Side chain choices in a minibinder for a putative oxidoreductase

A binder at this site must cover a mixture of loops and helices, where greasy side chains lie among charges and exposed backbone. Burying the first kind of group is usually rewarded, while stripping water from the others has a price. The target is a putative oxidoreductase from Enterobacteriaceae, possibly a single domain of it, and the binder has 65 residues. Every structure and outcome here is computed, with nothing measured in a laboratory.

Target sequence: MNRFIMANSQQCLGCHACEVACVMAHNDERHVLTPQRYQPRITVIKHQYQRSAVTCHHCEDAPCARSCPNGAIAHINDSVQVNAQKCIGCKSCVVACPFGTMQMILTPVASNQFKASAHKCDLCQGRENGPACVENCPADALQLITEASLTRLAKTRRLRTARQEIRPWHTVDTERSGATRSKVERMQATPPRGEPDKLAIEARKTTFEEIYLPFRTSAGGA

Starting binder: QSFLEEMMKRYREYYEDLPGDKASEIRDGLIQALKKLEKKNPGKPVDADEFAEEIKRVILEIQAQ

The two are predicted to dock like this:
Amino acid sequence: MNRFIMANSQQCLGCHACEVACVMAHNDERHVLTPQRYQPRITVIKHQYQRSAVTCHHCEDAPCARSCPNGAIAHINDSVQVNAQKCIGCKSCVVACPFGTMQMILTPVASNQFKASAHKCDLCQGRENGPACVENCPADALQLITEASLTRLAKTRRLRTARQEIRPWHTVDTERSGATRSKVERMQATPPRGEPDKLAIEARKTTFEEIYLPFRTSAGGA
Amino acid sequence: QSFLEEMMKRYREYYEDLPGDKASEIRDGLIQALKKLEKKNPGKPVDADEFAEEIKRVILEIQAQ
């Protein structure tokens, strides 16, 4: 079962440290943050009162791999990986990804010649300390999820069910003390009852495309 | 437009409507850190390690309050 990076929007502060860490982990030269070289494989997105890092889910039945006409996208080491040497730049994978996490980047290959290739999270394969974005998130908003992680989660939930701590027939308000919530979680909490509509007000002020246009333009930059 | 100018614009936009009493402190702290980096090496490409360390420093200091 493929591994992936889970993002917690309630903990994310929008600082973009994960994007920088991703760029640094994939560049040989540590000194270069320019607009042209800043091509992170994880992207911080703001929507109304929430922020989240968005990156590849490493799907078990990957639409990007199915759409690839030249076998450039394959399952390797519990992940979905791109072989840039097989990529022909057709962009089918960008259209196929339901999460918008596949990008097409241009790299120079000769004077006035460029190669387009698919660009996405690779789980920092070969990096000793694992995914750089996870390691460098100061808010602990990112986690590497493995089959073992999901097995442990399922065991914990079975124990709660056996003890009748989760009842599906009514809403259980988690009355955990503030000590179990970080300051980040409280900052990103749902607005108080009786303050109904900042989310609704913001939705009326911004269309779906206005929210996404800057992101799509940035992702397609050359 | 430099990388730092683009990032400061993102921080102003992302925190403008964020609820909570810490949002302005985080925004201002991040912007001040980027202005410090800009003054240290004016007109030069941004050192990625310095950028990452300043961002983390600001966040961890605010979370420690």

Each design makes replacements in the reference, the best binder so far, and is judged against it.

Problem. We change alanine 48 to leucine and glutamine 65 to lysine. Ala48, in the binder's helix 3, rests against target Met24 and Leu33, while Gln65 ends the chain without a lasting contact. Could this cost the binder some predicted grip?

Solution. Yes, the modelled grip loosens greatly, and no reliable bound arrangement emerges. Leucine may be too large for alanine's space, though the two replacements are not tested separately.

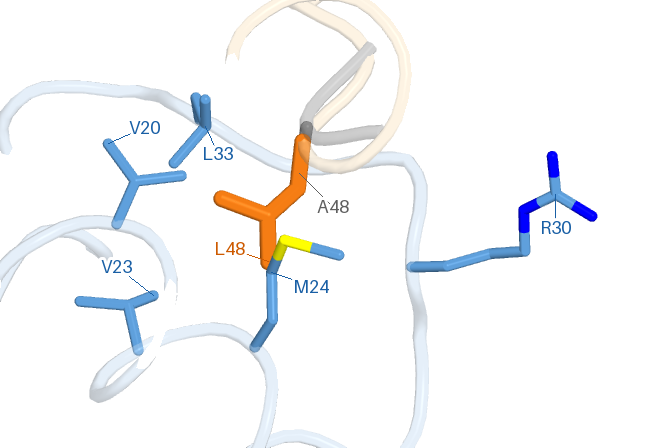
Alanine 48 to leucine, overlaid on the reference pose near target Met24 and Leu33, with the old side chain gray, the new one orange and target residues blue. Dashes in these pictures mark polar contacts in a single prediction; the text goes by what most predictions agree on, which may be fewer bonds.

Problem. In helix 1 we change tyrosine 14 to glutamine. The tyrosine lies against target His16 and Lys46. Is predicted binding tighter, looser or the same?

Solution. Much tighter in the model, and this becomes the reference. Gln14 hydrogen bonds to target His16 and the Gly14 backbone, and leans on target Arg51. A slim, flexible amide probably reaches polar partners that the ring cannot.

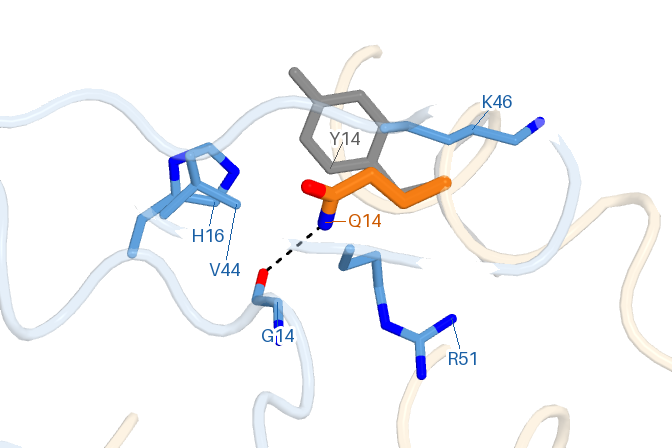
Tyrosine 14 to glutamine, with target Gly14, His16, Lys46 and Arg51.

Problem. Take leucine 18 to tryptophan and lysine 56 to aspartate. Leu18, in the loop after helix 1, touches target Tyr49 and Arg51. Lys56, in helix 3, hydrogen bonds to target Asn136 and meets Pro138. Would the pair strengthen the modelled grip?

Solution. No, predicted binding weakens sharply, and the binder cannot be placed with confidence. The bulky ring, the loss of lysine's reach, or both could be responsible.

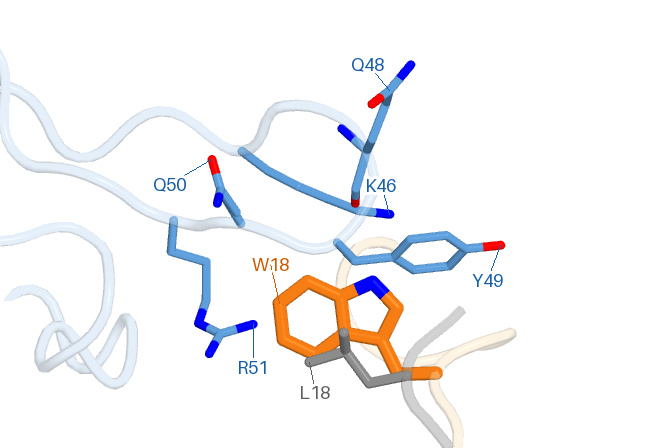
Leucine 18 to tryptophan, overlaid on the reference pose near target Lys46, Tyr49 and Arg51.

Problem. In helix 1 we change tyrosine 11 to methionine and glutamine 14 to glutamate. Tyr11 hydrogen bonds to the backbone of target Cys15, and Gln14 to target Gly14 and His16. What is the verdict?

Solution. Unfavourable, with far weaker predicted binding. Both new side chains only graze the target, and helix 3 loses contacts with target Leu13 and Pro138. Neither side chain can normally donate a hydrogen bond, which may explain the loss.

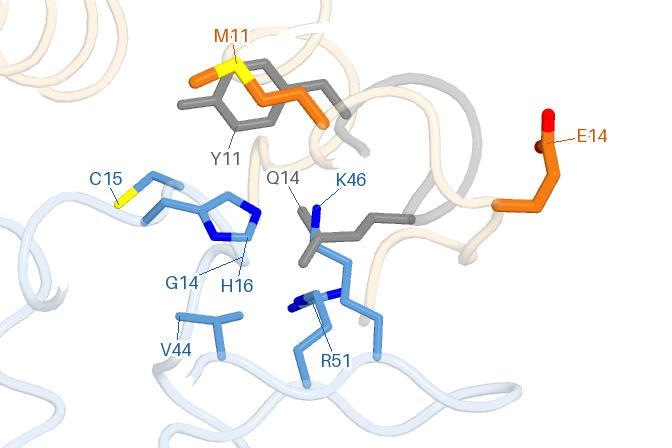
Tyrosine 11 to methionine and glutamine 14 to glutamate, with target Gly14, Cys15 and His16.

Problem. The binder's loop residue Leu18 sits against target Tyr49 and Arg51. How would computed binding shift on changing leucine 18 to aspartate?

Solution. It is predicted to strengthen, and the replacement is carried forward. Asp18 keeps the contact with target Tyr49 and forms salt bridges with target Lys46 and Arg51, although binder Asp17 gives up its own bridge to that lysine. A carboxylate seems a better match than a hydrocarbon for this positive patch.

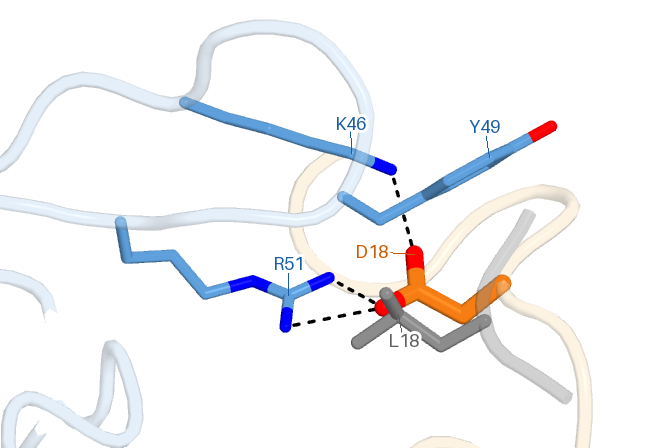
Leucine 18 to aspartate, with target Lys46, Tyr49 and Arg51.

Problem. Consider arginine 10 to asparagine with glutamine 14 to histidine, both in helix 1. Arg10 brushes target Glu19 and Tyr38. Gln14 now touches target Arg51, and its backbone hydrogen bonds to target Lys46. Could these replacements cost some predicted grip?

Solution. Yes, much of the modelled grip goes, leaving no dependable complex. A ring may fit position 14 poorly, as tyrosine suggests, but removing the arginine could also matter.

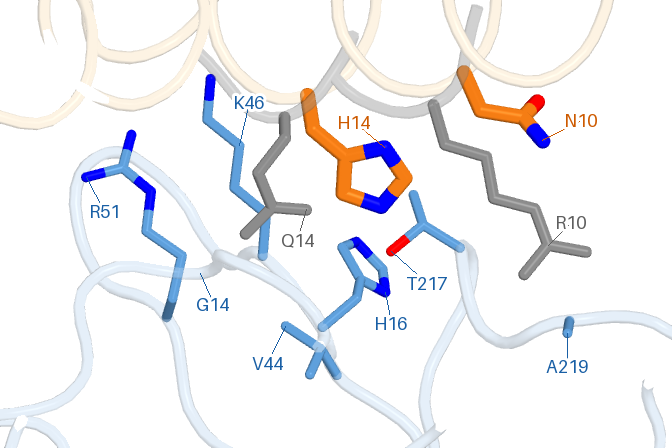
Arginine 10 to asparagine and glutamine 14 to histidine, overlaid on the reference pose near target His16, Lys46 and Arg51.

Problem. We change valine 46 to tryptophan and lysine 56 to tyrosine. Val46, in the loop before helix 3, nestles against target Leu33, and their backbones share a hydrogen bond. Lys56 meets target Asn136 and Pro138. Should we expect tighter, looser or unchanged binding?

Solution. Far looser by prediction, with the binder's position uncertain. Either ring might crowd its surroundings, and the blame cannot be divided.

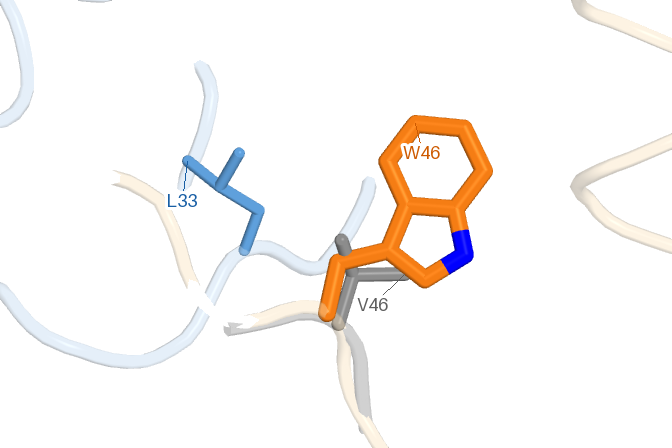
Valine 46 to tryptophan, overlaid on the reference pose beside target Leu33.

Problem. Now take two loop replacements, aspartate 17 to valine and valine 46 to tyrosine. Asp17 only skims target Tyr49, while Val46 pairs with target Leu33. Would they strengthen the computed grip?

Solution. No, predicted binding falls steeply, and no convincing placement appears. Two designs with an aromatic residue at 46 now fare badly, hinting at limited room, though each carries another replacement.

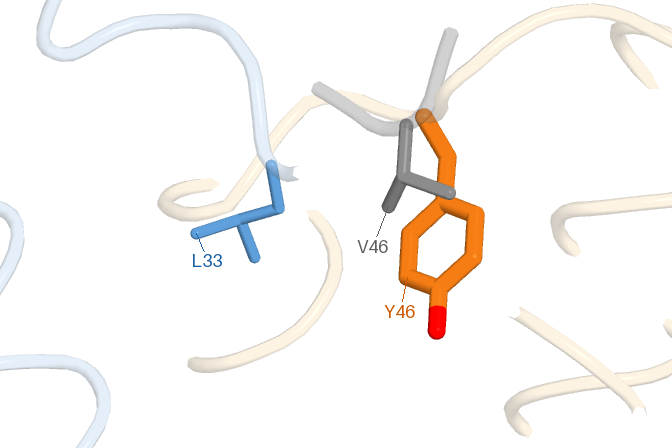
Valine 46 to tyrosine, overlaid on the reference pose beside target Leu33.

Problem. Binder Asp49, in helix 3, lightly touches target Met24 and His31. What is the verdict on aspartate 49 to lysine?

Solution. Unfavourable, as modelled binding weakens. Lys49 makes only glancing contact with target Met24, and such faint contacts do not explain the decline.

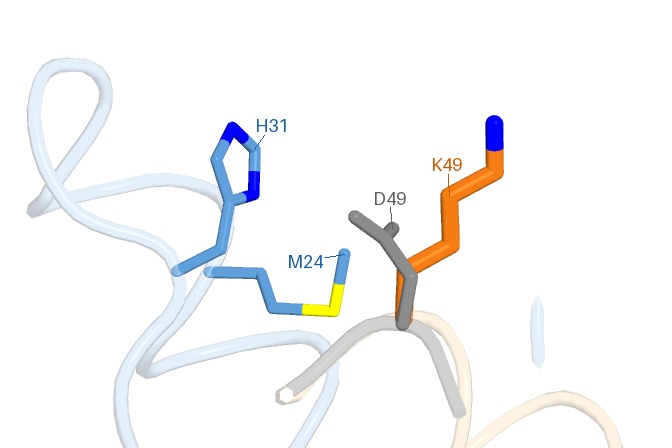
Aspartate 49 to lysine, with target Met24 and His31.

Problem. Binder Tyr15, in helix 1, hydrogen bonds to the backbone of target Leu13 and Gly14 and lies against target Arg51. How would predicted binding shift with tyrosine 15 to lysine?

Solution. It is expected to weaken greatly. Lys15 finds no stable partner, and binder Asp18 loses its bridge to target Lys46. Lysine lacks both ring and hydroxyl, and the nearby positive patch may repel it.

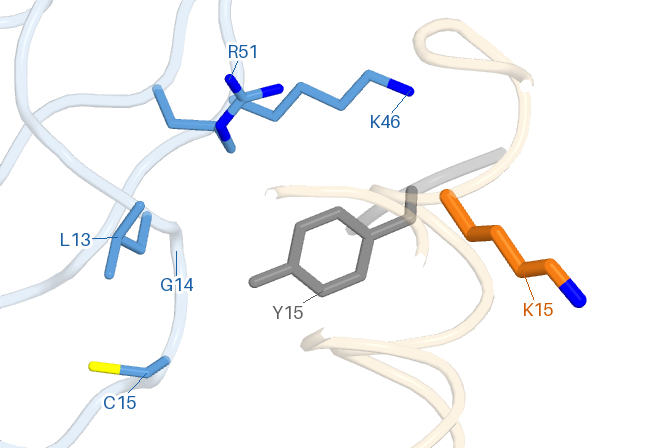
Tyrosine 15 to lysine, with target Leu13, Gly14, Lys46 and Arg51.

Problem. Binder Lys22, in helix 2, has no persistent contact with the target. Could changing lysine 22 to tryptophan cost any modelled grip?

Solution. Yes, the predicted grip loosens severely, and the model settles on no trustworthy complex. The contacts offer no explanation.

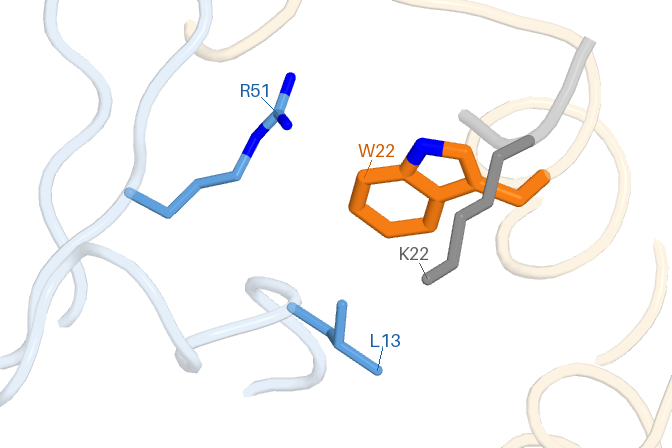
Lysine 22 to tryptophan, overlaid on the reference pose near target Leu13 and Arg51.

Problem. Binder Met7, in helix 1, rests on target His16. Give a verdict on methionine 7 to phenylalanine: is computed binding tighter, looser or the same?

Solution. Much looser in the prediction, with no reliable docking. Both residues are hydrophobic, so shape is the likely difficulty, since methionine can bend where a ring cannot.

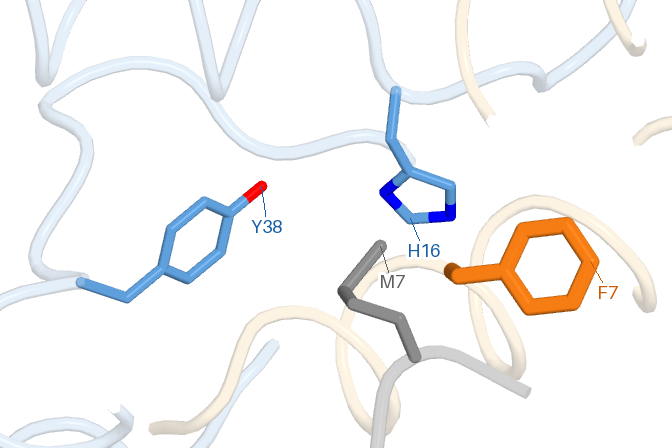
Methionine 7 to phenylalanine, overlaid on the reference pose near target His16 and Tyr38.

Problem. In helix 3 we combine aspartate 49 to lysine with alanine 52 to leucine. Asp49 grazes target Met24 and His31, and Ala52 scarcely reaches target Val20 and Met24. Would this strengthen the predicted grip?

Solution. Yes, modelled binding strengthens, and both replacements enter the reference. Leu52 fits against target Ala17, Ala21 and Asn136, and Lys49 against target Met24. Because Lys49 alone does harm, the gain probably comes from leucine filling space that alanine leaves empty.

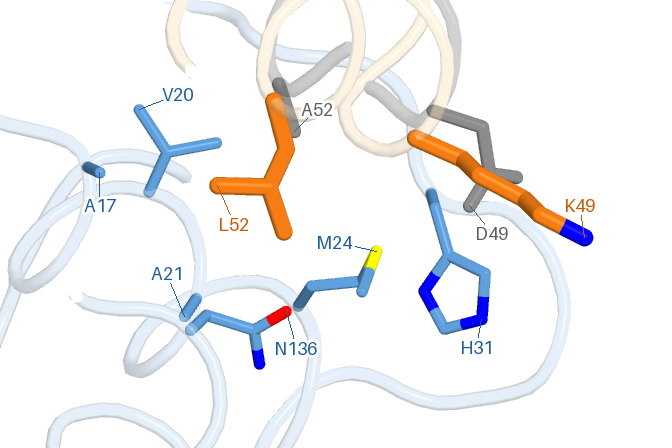
Aspartate 49 to lysine and alanine 52 to leucine, with target Ala17, Ala21, Met24 and Asn136.

Problem. We change tyrosine 11 to methionine and isoleucine 26 to alanine. Tyr11 covers target Cys15 and His16, hydrogen bonding to the former's backbone. Ile26, in helix 2, touches target Leu13. What is the verdict?

Solution. Unfavourable, with weaker computed binding. Met11 still meets target His16 but lacks the hydrogen bond, and Ala26 falls short of the target. Salt bridges to target Glu19 and Lys46 also disappear. Either replacement could contribute.

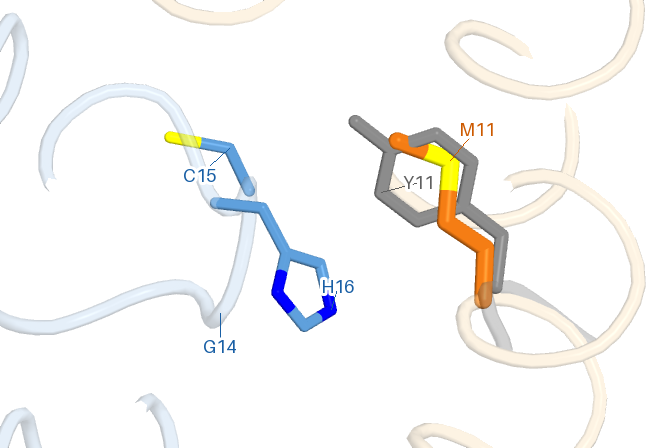
Tyrosine 11 to methionine, with target Gly14, Cys15 and His16.

Problem. In the loop before helix 3, Val46 pairs with target Leu33 and Asp47 brushes target His31. How would modelled binding shift with valine 46 to leucine and aspartate 47 to leucine?

Solution. It is predicted to stay about level, so the reference stands. Leu46 preserves the backbone hydrogen bond, and Leu47 reaches target Arg30 and Val32. Contacts lost elsewhere, with target His31 and Leu13, may offset the gains.

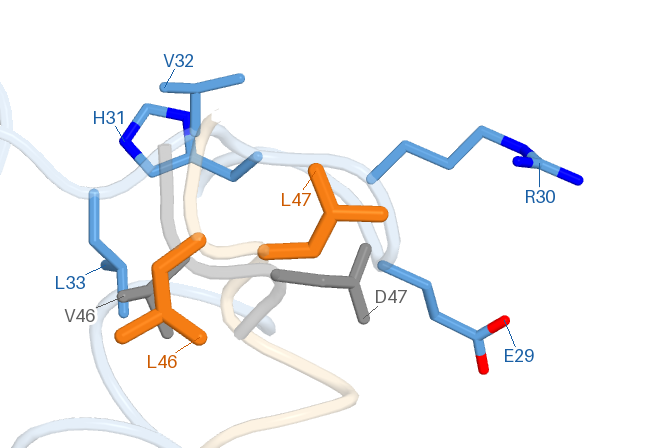
Valine 46 to leucine and aspartate 47 to leucine, with target Arg30, His31, Val32 and Leu33.

Problem. Binder Leu52 lies against target Ala17, Ala21 and Asn136. Could changing leucine 52 to lysine cost some predicted grip?

Solution. Yes, the computed grip is far looser, and no clear binding position remains. Burying a charge against this largely nonpolar surface is probably too costly.

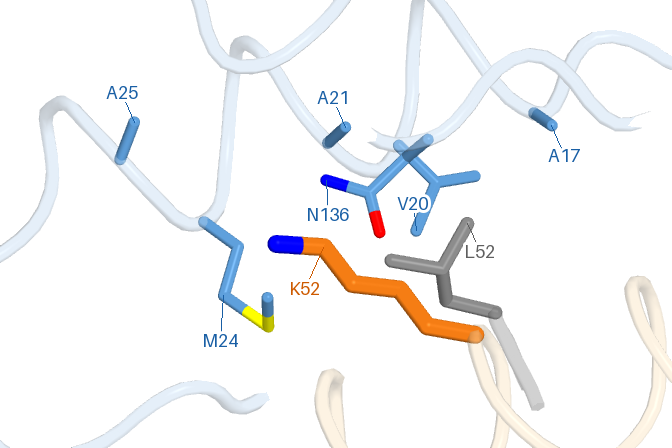
Leucine 52 to lysine, overlaid on the reference pose near target Ala17, Val20, Ala21 and Asn136.

Problem. Binder Gln63, late in helix 3, touches target Leu13. Would changing glutamine 63 to isoleucine strengthen the modelled grip?

Solution. No, predicted binding stays roughly where it is, and the replacement is not kept. Ile63 adds a contact with target Ala139, while binder Ile59 loses target Leu13, perhaps an even trade.

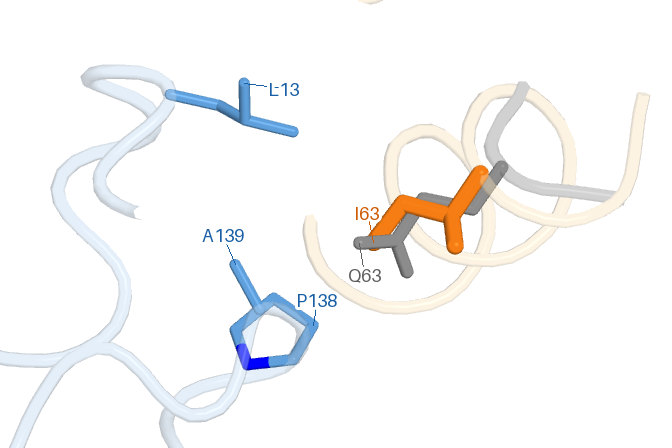
Glutamine 63 to isoleucine, with target Leu13, Pro138 and Ala139.

The best design overall carries tyrosine 14 to glutamine, leucine 18 to aspartate, aspartate 49 to lysine and alanine 52 to leucine. Its interface is confidently modelled, and its predicted binding is far better than that of the starting binder.

Final binder: QSFLEEMMKRYREQYEDDPGDKASEIRDGLIQALKKLEKKNPGKPVDAKEFLEEIKRVILEIQAQ

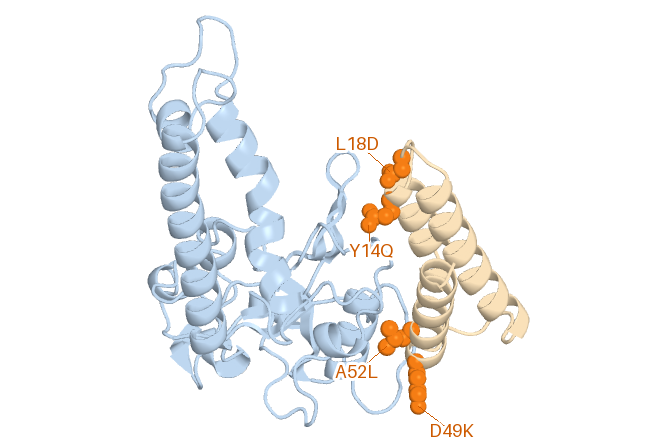
The whole final complex, with the target pale blue, the binder pale orange and side chains that differ from the start as orange spheres.

What, then, does this target want? Along its backbone from Leu13 to Cys15, the predictions favour hydrogen bonding side chains, with tyrosines at binder positions 11 and 15 and a slender glutamine at 14. The evidence for 11 comes only from paired replacements. Facing target Lys46 and Arg51, they favour aspartate at binder position 18.

Against the target's helical surface around Ala17 and Ala21, the predictions favour a hydrophobic leucine at binder position 52, beside the nonpolar contacts of binder Phe51, Ile55 and Ile59. Near target Leu33, they favour keeping binder position 48 small and 46 aliphatic, with its backbone hydrogen bond intact. They argue against lysine at binder positions 15 or 52, phenylalanine at 7 and tryptophan at 22, and less certainly against large rings at 18 and 46.